# Minibinder substitutions against an Actinomycetes HTH-like domain-containing protein

The target is an HTH-like domain-containing protein from Actinomycetes.

Target sequence: MSRFQFVADHLHAFEVKWLCALVEVARSSFYAWLAGADGRAAREAADQVLAERIRVVHDEDNTYGAPRITAELNDGVPDGERVNHKRVARVMRSHGIAGYRRRRRENHGG

Starting binder: SPFIELVVALLTLMGIDPKKVIKEFKKYGGKKSVLIKLVLKALSKKDKKSAKKFLKIFEEMQQ

Computed backbone of the complex, before any changes:
Amino acid sequence: MSRFQFVADHLHAFEVKWLCALVEVARSSFYAWLAGADGRAAREAADQVLAERIRVVHDEDNTYGAPRITAELNDGVPDGERVNHKRVARVMRSHGIAGYRRRRRENHGG
Amino acid sequence: SPFIELVVALLTLMGIDPKKVIKEFKKYGGKKSVLIKLVLKALSKKDKKSAKKFLKIFEEMQQ
Repeated sequence: MSRFQFVADHLHAFEVKWLCALVEVARSSFYAWLAGADGRAAREAADQVLAERIRVVHDEDNTYGAPRITAELNDGVPDGERVNHKRVARVMRSHGIAGYRRRRRENHGG
Repeated sequence: SPFIELVVALLTLMGIDPKKVIKEFKKYGGKKSVLIKLVLKALSKKDKKSAKKFLKIFEEMQQ
């Protein structure tokens, strides 16, 4: 974790200009990082909720890839609440959830 | 204390073990001015120019 996180962690008690000076970052760079961080944090929280839903479906059949999991998640769901398969695929990768095939990749040593 | 937390985080970011500094700080009665001197001493061993900059910044933050 970075100089930007240091600034964010201490803003509650100290002015941003001094925090940025301590770790040698520009205030504009910190605010740009923070603006991206707000979007990242919101997406990460929503992705965590989605990952848990994906795990429930994946636990039923771990050979399912993102398109099939997406179909299962969207079954009976109103259009405004549906998820797209590209987002499902991204969340599966970032959370280590994979659609396995039984005959792929033999153990080579151990 | 917010300032102690700041100092611990800053030292850690700079690759300096804060435990030694905090132990000496407590030994000398826990005054903020003592903590600042100990931090600057530790930073000076790594980079003298940075220590002078930090002193000025710490003084401004105490207003």

All structures and binding effects described here are computed, and none is measured.

## I57F

I57, on the binder's fourth helix, rests against target W18, A21 and L22. The mutant is predicted to bind better than the starting design and becomes the baseline. F57 keeps W18 and L22 and trades A21 for F14 and L19, while binder M61 loses W18. The larger ring probably fills this hydrophobic patch more completely.

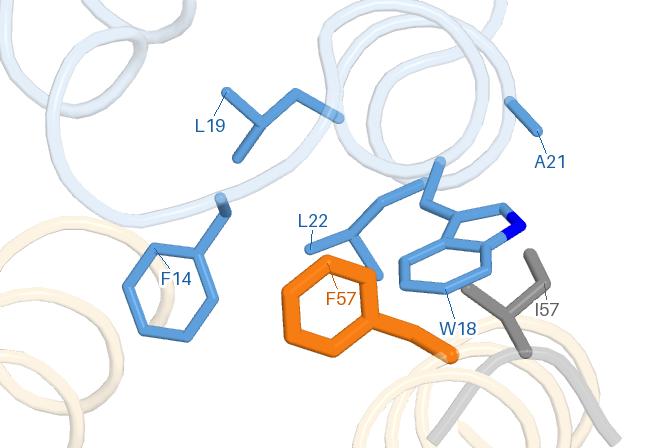
I57F with target F14, W18, L19, A21 and L22; the old side chain is gray, the new one orange and the target's residues blue. Throughout, dashed lines are the polar contacts of just the one model drawn; the text goes by what most predictions agree on, which may be fewer bonds.

## L10F+K53R

L10, on the binder's first helix, touches target F6 and L22, while K53, on the fourth, forms a salt bridge with target E24. Predicted affinity is higher, and both substitutions carry forward. F10 additionally reaches target V23. R53 keeps the salt bridge, leans on L22 and hydrogen-bonds to its backbone. Either the broader ring or arginine's extra hydrogen-bond donors could explain the gain.

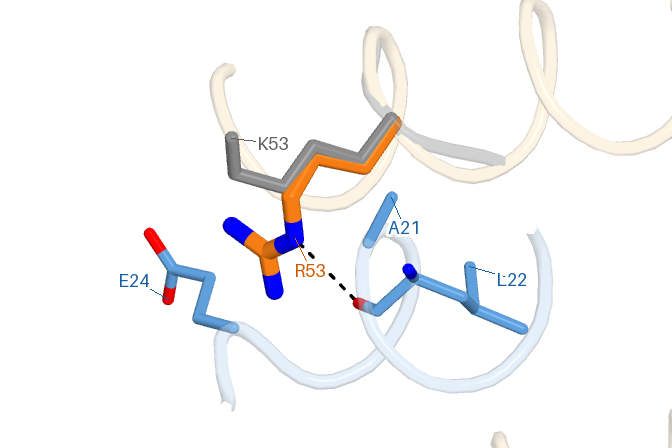
K53R with target A21, L22 and E24.

## L6F+L13K

Both leucines belong to the binder's first helix: L6 contacts target F6, H10 and F14, and L13 contacts target R3, F6 and V23. This mutant is expected to be a far weaker binder than the baseline. It has no reliably predicted binding position. A ring may crowd position 6, or lysine may sit badly between a positive arginine and nonpolar side chains.

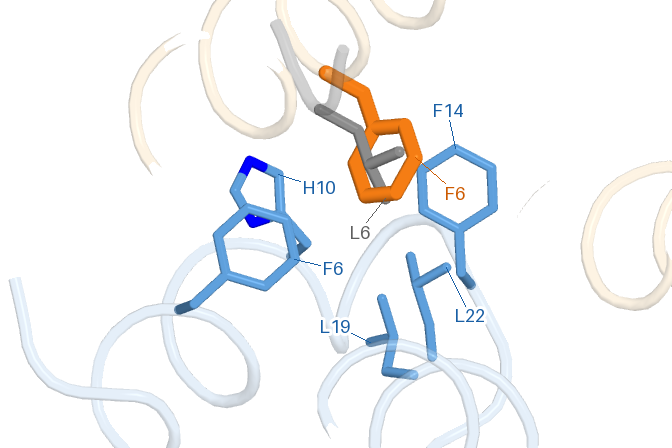
L6F with target F6, H10, F14, L19 and L22.

## F54Y+K56F

On the binder's fourth helix, F54 lies against target L22 and K56 only grazes W18. The pair is inferior by the score and is dropped. Y54 hardly reaches L22, and F56 finds no lasting partner. Binder L6, R53 and F57 gain contacts around target W18 and A21, but L13 loses target V23, R53 its packing against L22, and F57 target F14. The rearranged interface may fit less snugly.

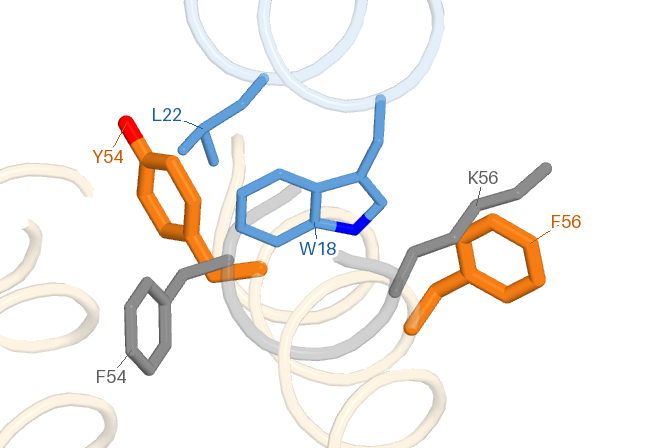
F54Y+K56F with target W18 and L22.

## A9D+E60D

A9, on the binder's first helix, touches target F6, and E60, on the fourth, touches target W18. The mutant is expected to be a stronger binder, so both substitutions join the baseline. D60 still meets W18. Binder D9 keeps F6, adds target M1 and H10, and hydrogen-bonds to the histidine, despite lying near the target's own negatively charged D9. That bond may outweigh the repulsion, although neither substitution is tested alone.

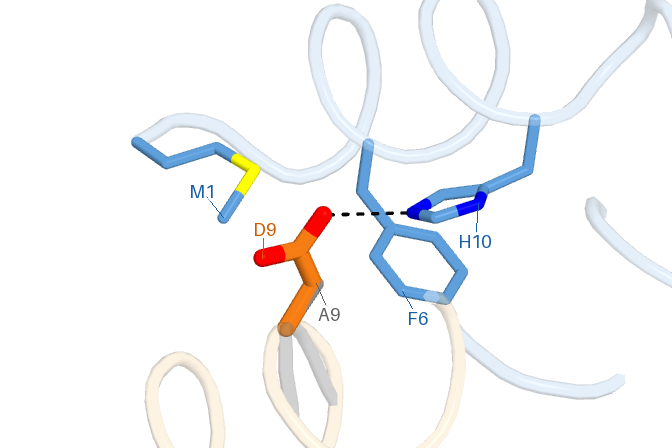
A9D with target M1, F6 and H10.

## E5S

Binder E5, in the first helix, only brushes target H10. Predicted affinity is essentially unchanged with serine, and the baseline keeps E5. S5 makes the same marginal contact, suggesting that this edge position contributes little.

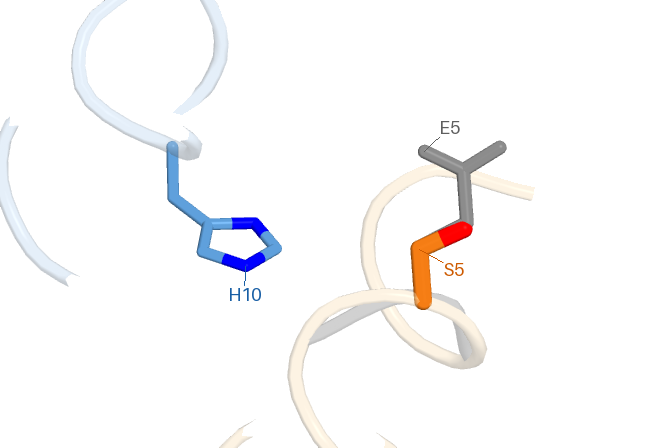
E5S with target H10.

## F57D

Binder F57 covers target F14, W18, L19 and L22. With aspartate here, the design is predicted to bind far worse. No dependable arrangement of the complex emerges. The substitution removes a large nonpolar surface and would put a charge among hydrophobic residues, where shedding its water is likely to be costly.

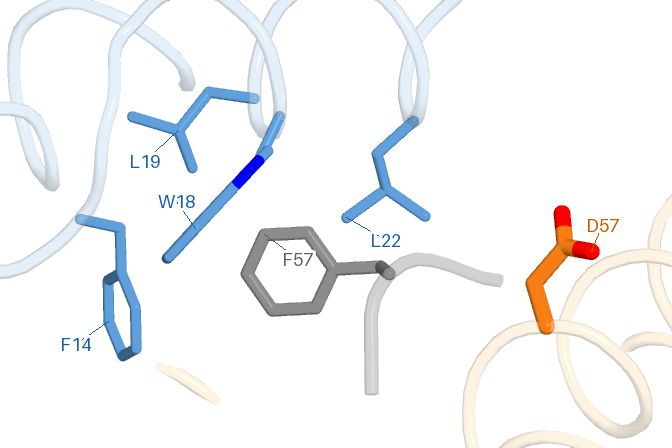
F57D, overlaid on the baseline's pose, with target F14, W18, L19 and L22.

## S50A+D60K

In the binder's fourth helix, S50 has no persistent target contact and D60 touches target W18. The mutant is level with the baseline by the score and is not adopted. A50 stays clear of the target, and K60 still meets W18. Tolerance of a charge reversal suggests that this contact does not depend on an acidic group.

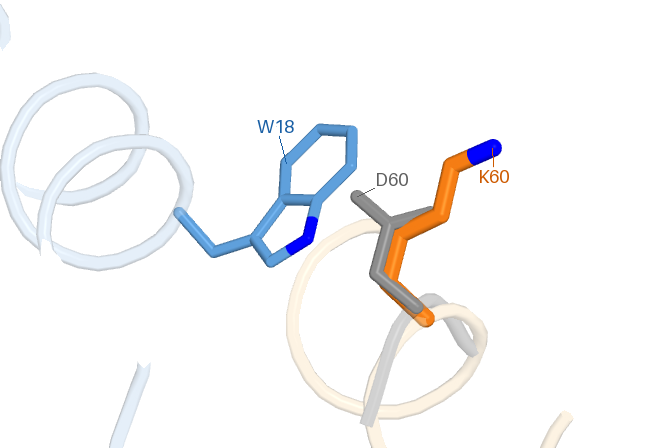
D60K with target W18.

## P2A

P2, at the start of the binder's first helix, contacts target A13 and F14. Alanine is predicted to bind about equally well, and proline stays. A2 keeps F14 but loses A13, so the contact with that loop alanine appears dispensable.

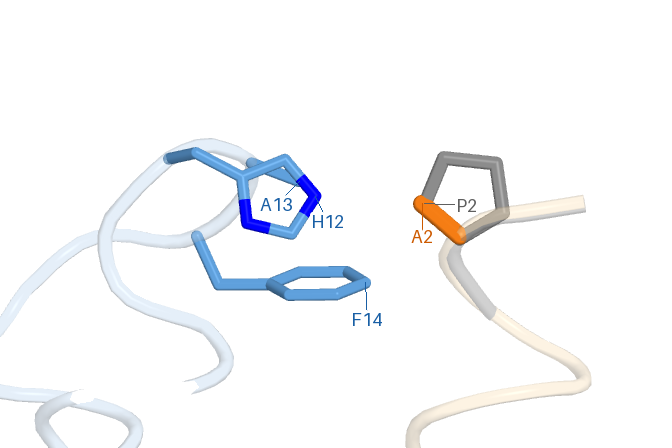
P2A with target H12, A13 and F14.

## F3V+F54Q

Binder F3, in the first helix, rests on target F14, and binder F54 on target L22. Predicted affinity is far lower than the baseline's. V3 scarcely reaches F14, and binder F57 shifts from F14 to A21. Q54 touches L22 and takes over the backbone hydrogen bond from binder R53, which loses its hold on that leucine. Although binder F58 now meets L22, this probably cannot make up for removing both aromatic rings.

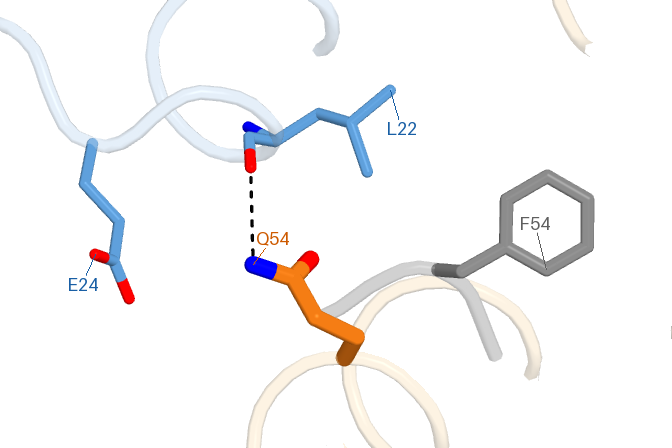
F54Q with target L22 and E24.

## F57N

This mutant replaces the binder ring that spans target F14, W18, L19 and L22. It is expected to be a weaker binder than the baseline. N57 touches W18, A21 and L22 and makes a backbone hydrogen bond with W18, but misses F14 and L19. Binder L6 gains W18, while D60 loses it and R53 stops leaning on L22. A neutral amide seems less disruptive than aspartate, yet still a poor replacement for a nonpolar ring.

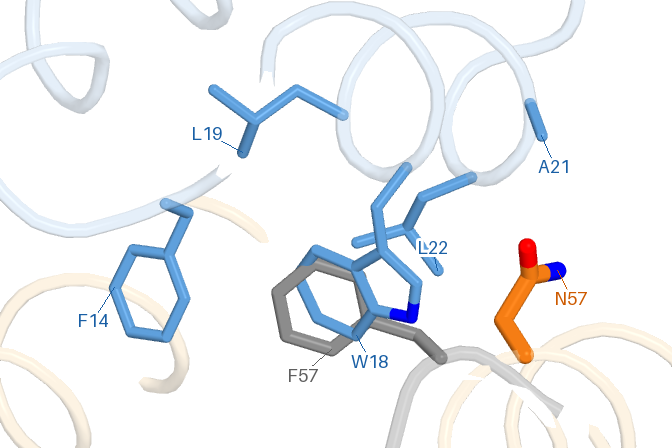
F57N with target F14, W18, L19, A21 and L22.

## L6F+F54I

Binder L6 sits against target F6, H10 and F14, and binder F54 against target L22. The combination is far inferior by the score. The new ring at position 6 keeps the leucine's partners and adds L22, and I54 still touches L22. However, binder P2 and F3 lose their contacts with the target's A13–F14 loop, while binder L13 gains target M1. The ring may be prying the start of the first helix away, though both L6F mutants carry a second substitution.

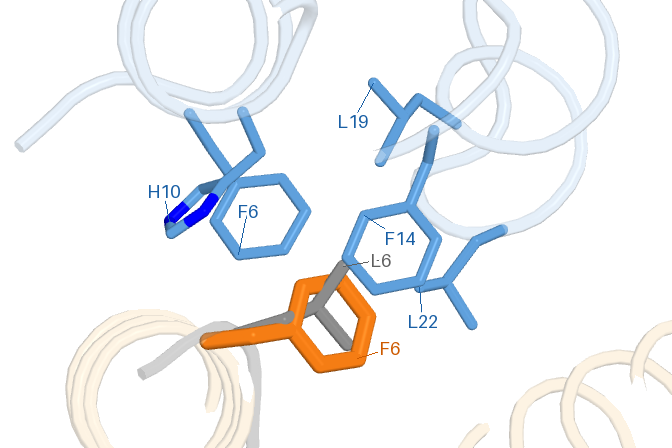
L6F with target F6, H10, F14, L19 and L22.

## D9L+R53Q

Binder D9 touches target M1 and F6 and hydrogen-bonds to H10, while binder R53 engages the target's L22 backbone and E24. The mutant is predicted to bind much worse. Its placement on the target is too uncertain to read contacts from. Leucine cannot make the histidine hydrogen bond and glutamine cannot form a salt bridge, so either loss, or both, may be responsible.

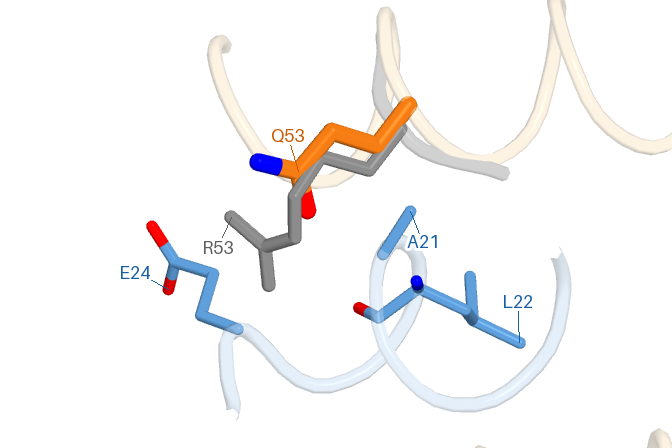
R53Q, overlaid on the baseline's pose, with target A21, L22 and E24.

## R53N

Here only binder R53 changes, the residue that bonds to the target's L22 backbone and pairs with E24. Predicted affinity is about the same, and the baseline retains arginine. N53 preserves the L22 interactions and hydrogen-bonds to E24, while binder K49 steps in to form a salt bridge with E24. Position 53 apparently needs no charge when these interactions are supplied in another way.

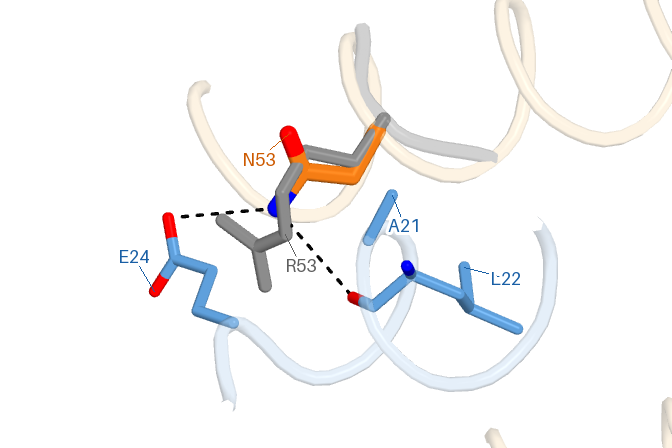
R53N with target A21, L22 and E24.

## P2A+D60A

Binder P2 contacts target A13 and F14, and binder D60 contacts target W18. The double mutant is expected to bind much like the baseline, which stays in place. A2 again keeps only F14, and A60 still reaches W18. A small side chain seems sufficient at both positions.

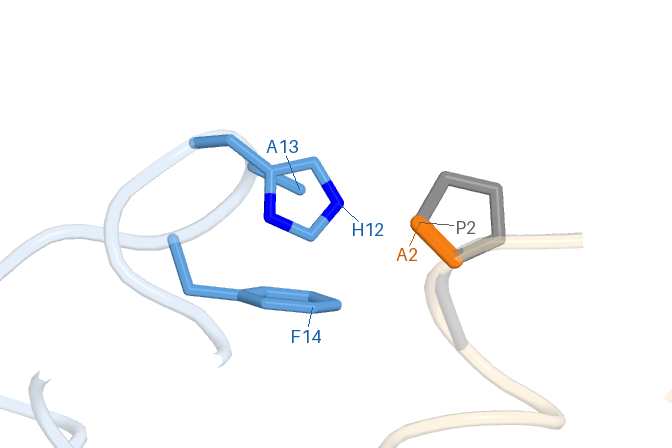
P2A with target H12, A13 and F14.

## D9V+R53H

Binder D9 hydrogen-bonds to target H10, and binder R53 to the target's L22 backbone, alongside its salt bridge with E24. Predicted affinity is lower for this pair. V9 still touches target M1, F6 and H10, and H53 touches L22 and E24, but neither makes those bonds. Binder L13 also loses target V23. Binder K49 again pairs with E24, so the missing hydrogen bonds are a plausible cause, though their separate effects are unresolved.

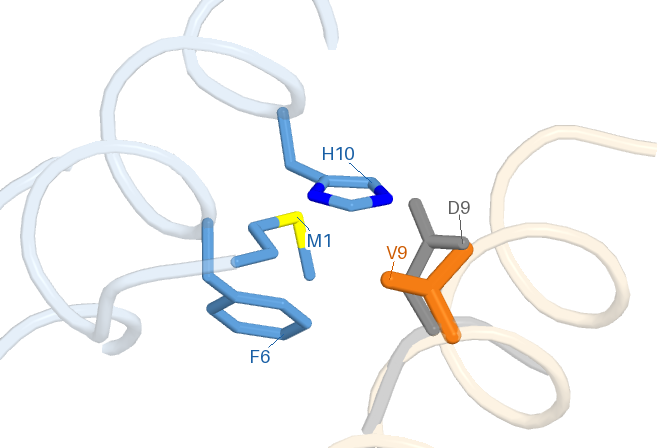
D9V with target M1, F6 and H10.

## L6E+F10N

Binder L6 meets target F6, H10 and F14, and binder F10, a helical turn away, meets target F6, L22 and V23. The mutant is expected to be a much weaker binder. The prediction settles on no trustworthy complex. Charged and polar side chains here probably break up the nonpolar face that the first helix presents to the target.

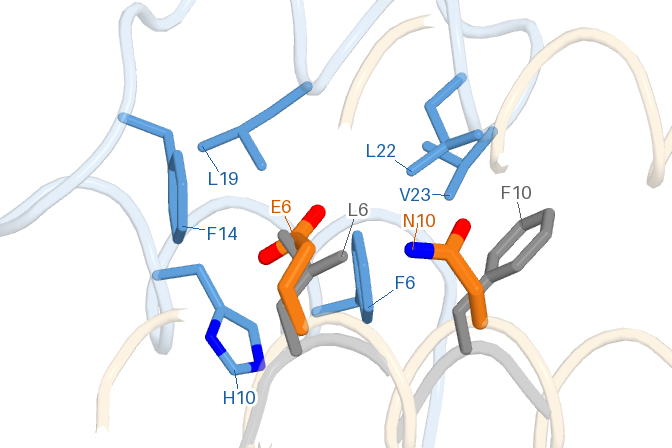
L6E+F10N, overlaid on the baseline's pose, with target F6, H10, F14, L19, L22 and V23.

## F25Y+K32D

Neither F25, in the binder's second helix, nor K32, in its third, has a lasting target contact. The score is about even with the baseline's, and neither substitution is kept. Y25 and D32 also stay away from the target, which likely explains the lack of effect.

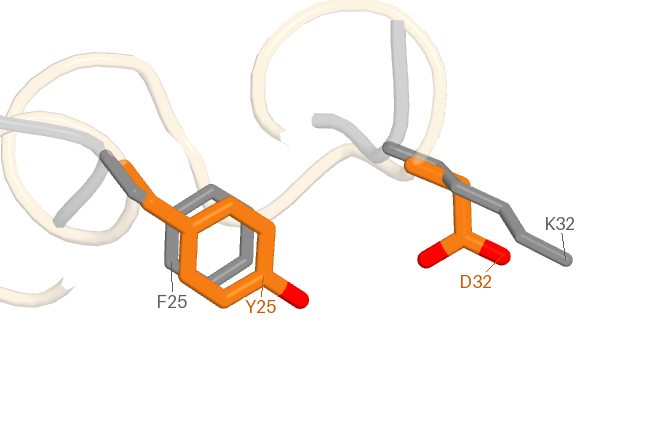
F25Y+K32D, with no target residue close enough to be drawn.

## The resulting design

The best design carries A9D+L10F+K53R+I57F+E60D. It is predicted to bind far better than the starting binder, with a confidently modelled interface.

Final binder: SPFIELVVDFLTLMGIDPKKVIKEFKKYGGKKSVLIKLVLKALSKKDKKSAKRFLKFFEDMQQ

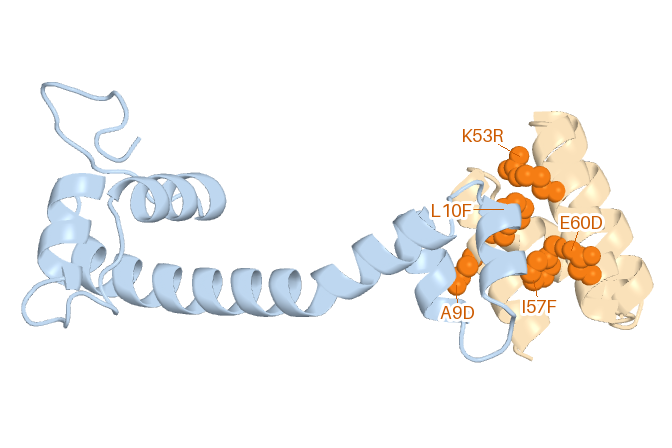
The whole final complex, with the target pale blue, the binder pale orange and side chains that differ from the start as orange spheres.

## What this target wants from a binder

The predictions favor a largely nonpolar face built from the binder's first and fourth helices. The clearest preference is phenylalanine at position 57, against target F14, W18, L19 and L22. Isoleucine and asparagine do less well there, and aspartate far less well. Binder F3, L6, F10, L13, F54 and M61 complete the cover over target F6, F14, W18, L22 and V23. M61 is untested, and evidence for the others comes from paired substitutions.

Beside this face, the favored designs have hydrogen-bonding side chains: aspartate at position 9 for target H10, and arginine or asparagine at position 53 for the target's L22 backbone and E24. Binder positions 2, 5, 25, 32, 50 and 60 tolerate the replacements tried.

The predictions argue against putting charged or polar groups into the hydrophobic face, or giving up the hydrogen bonds at positions 9 and 53 together. Extra bulk is not always favored either: both mutants with phenylalanine at position 6 fare far worse, as predicted binders, than the baseline with leucine.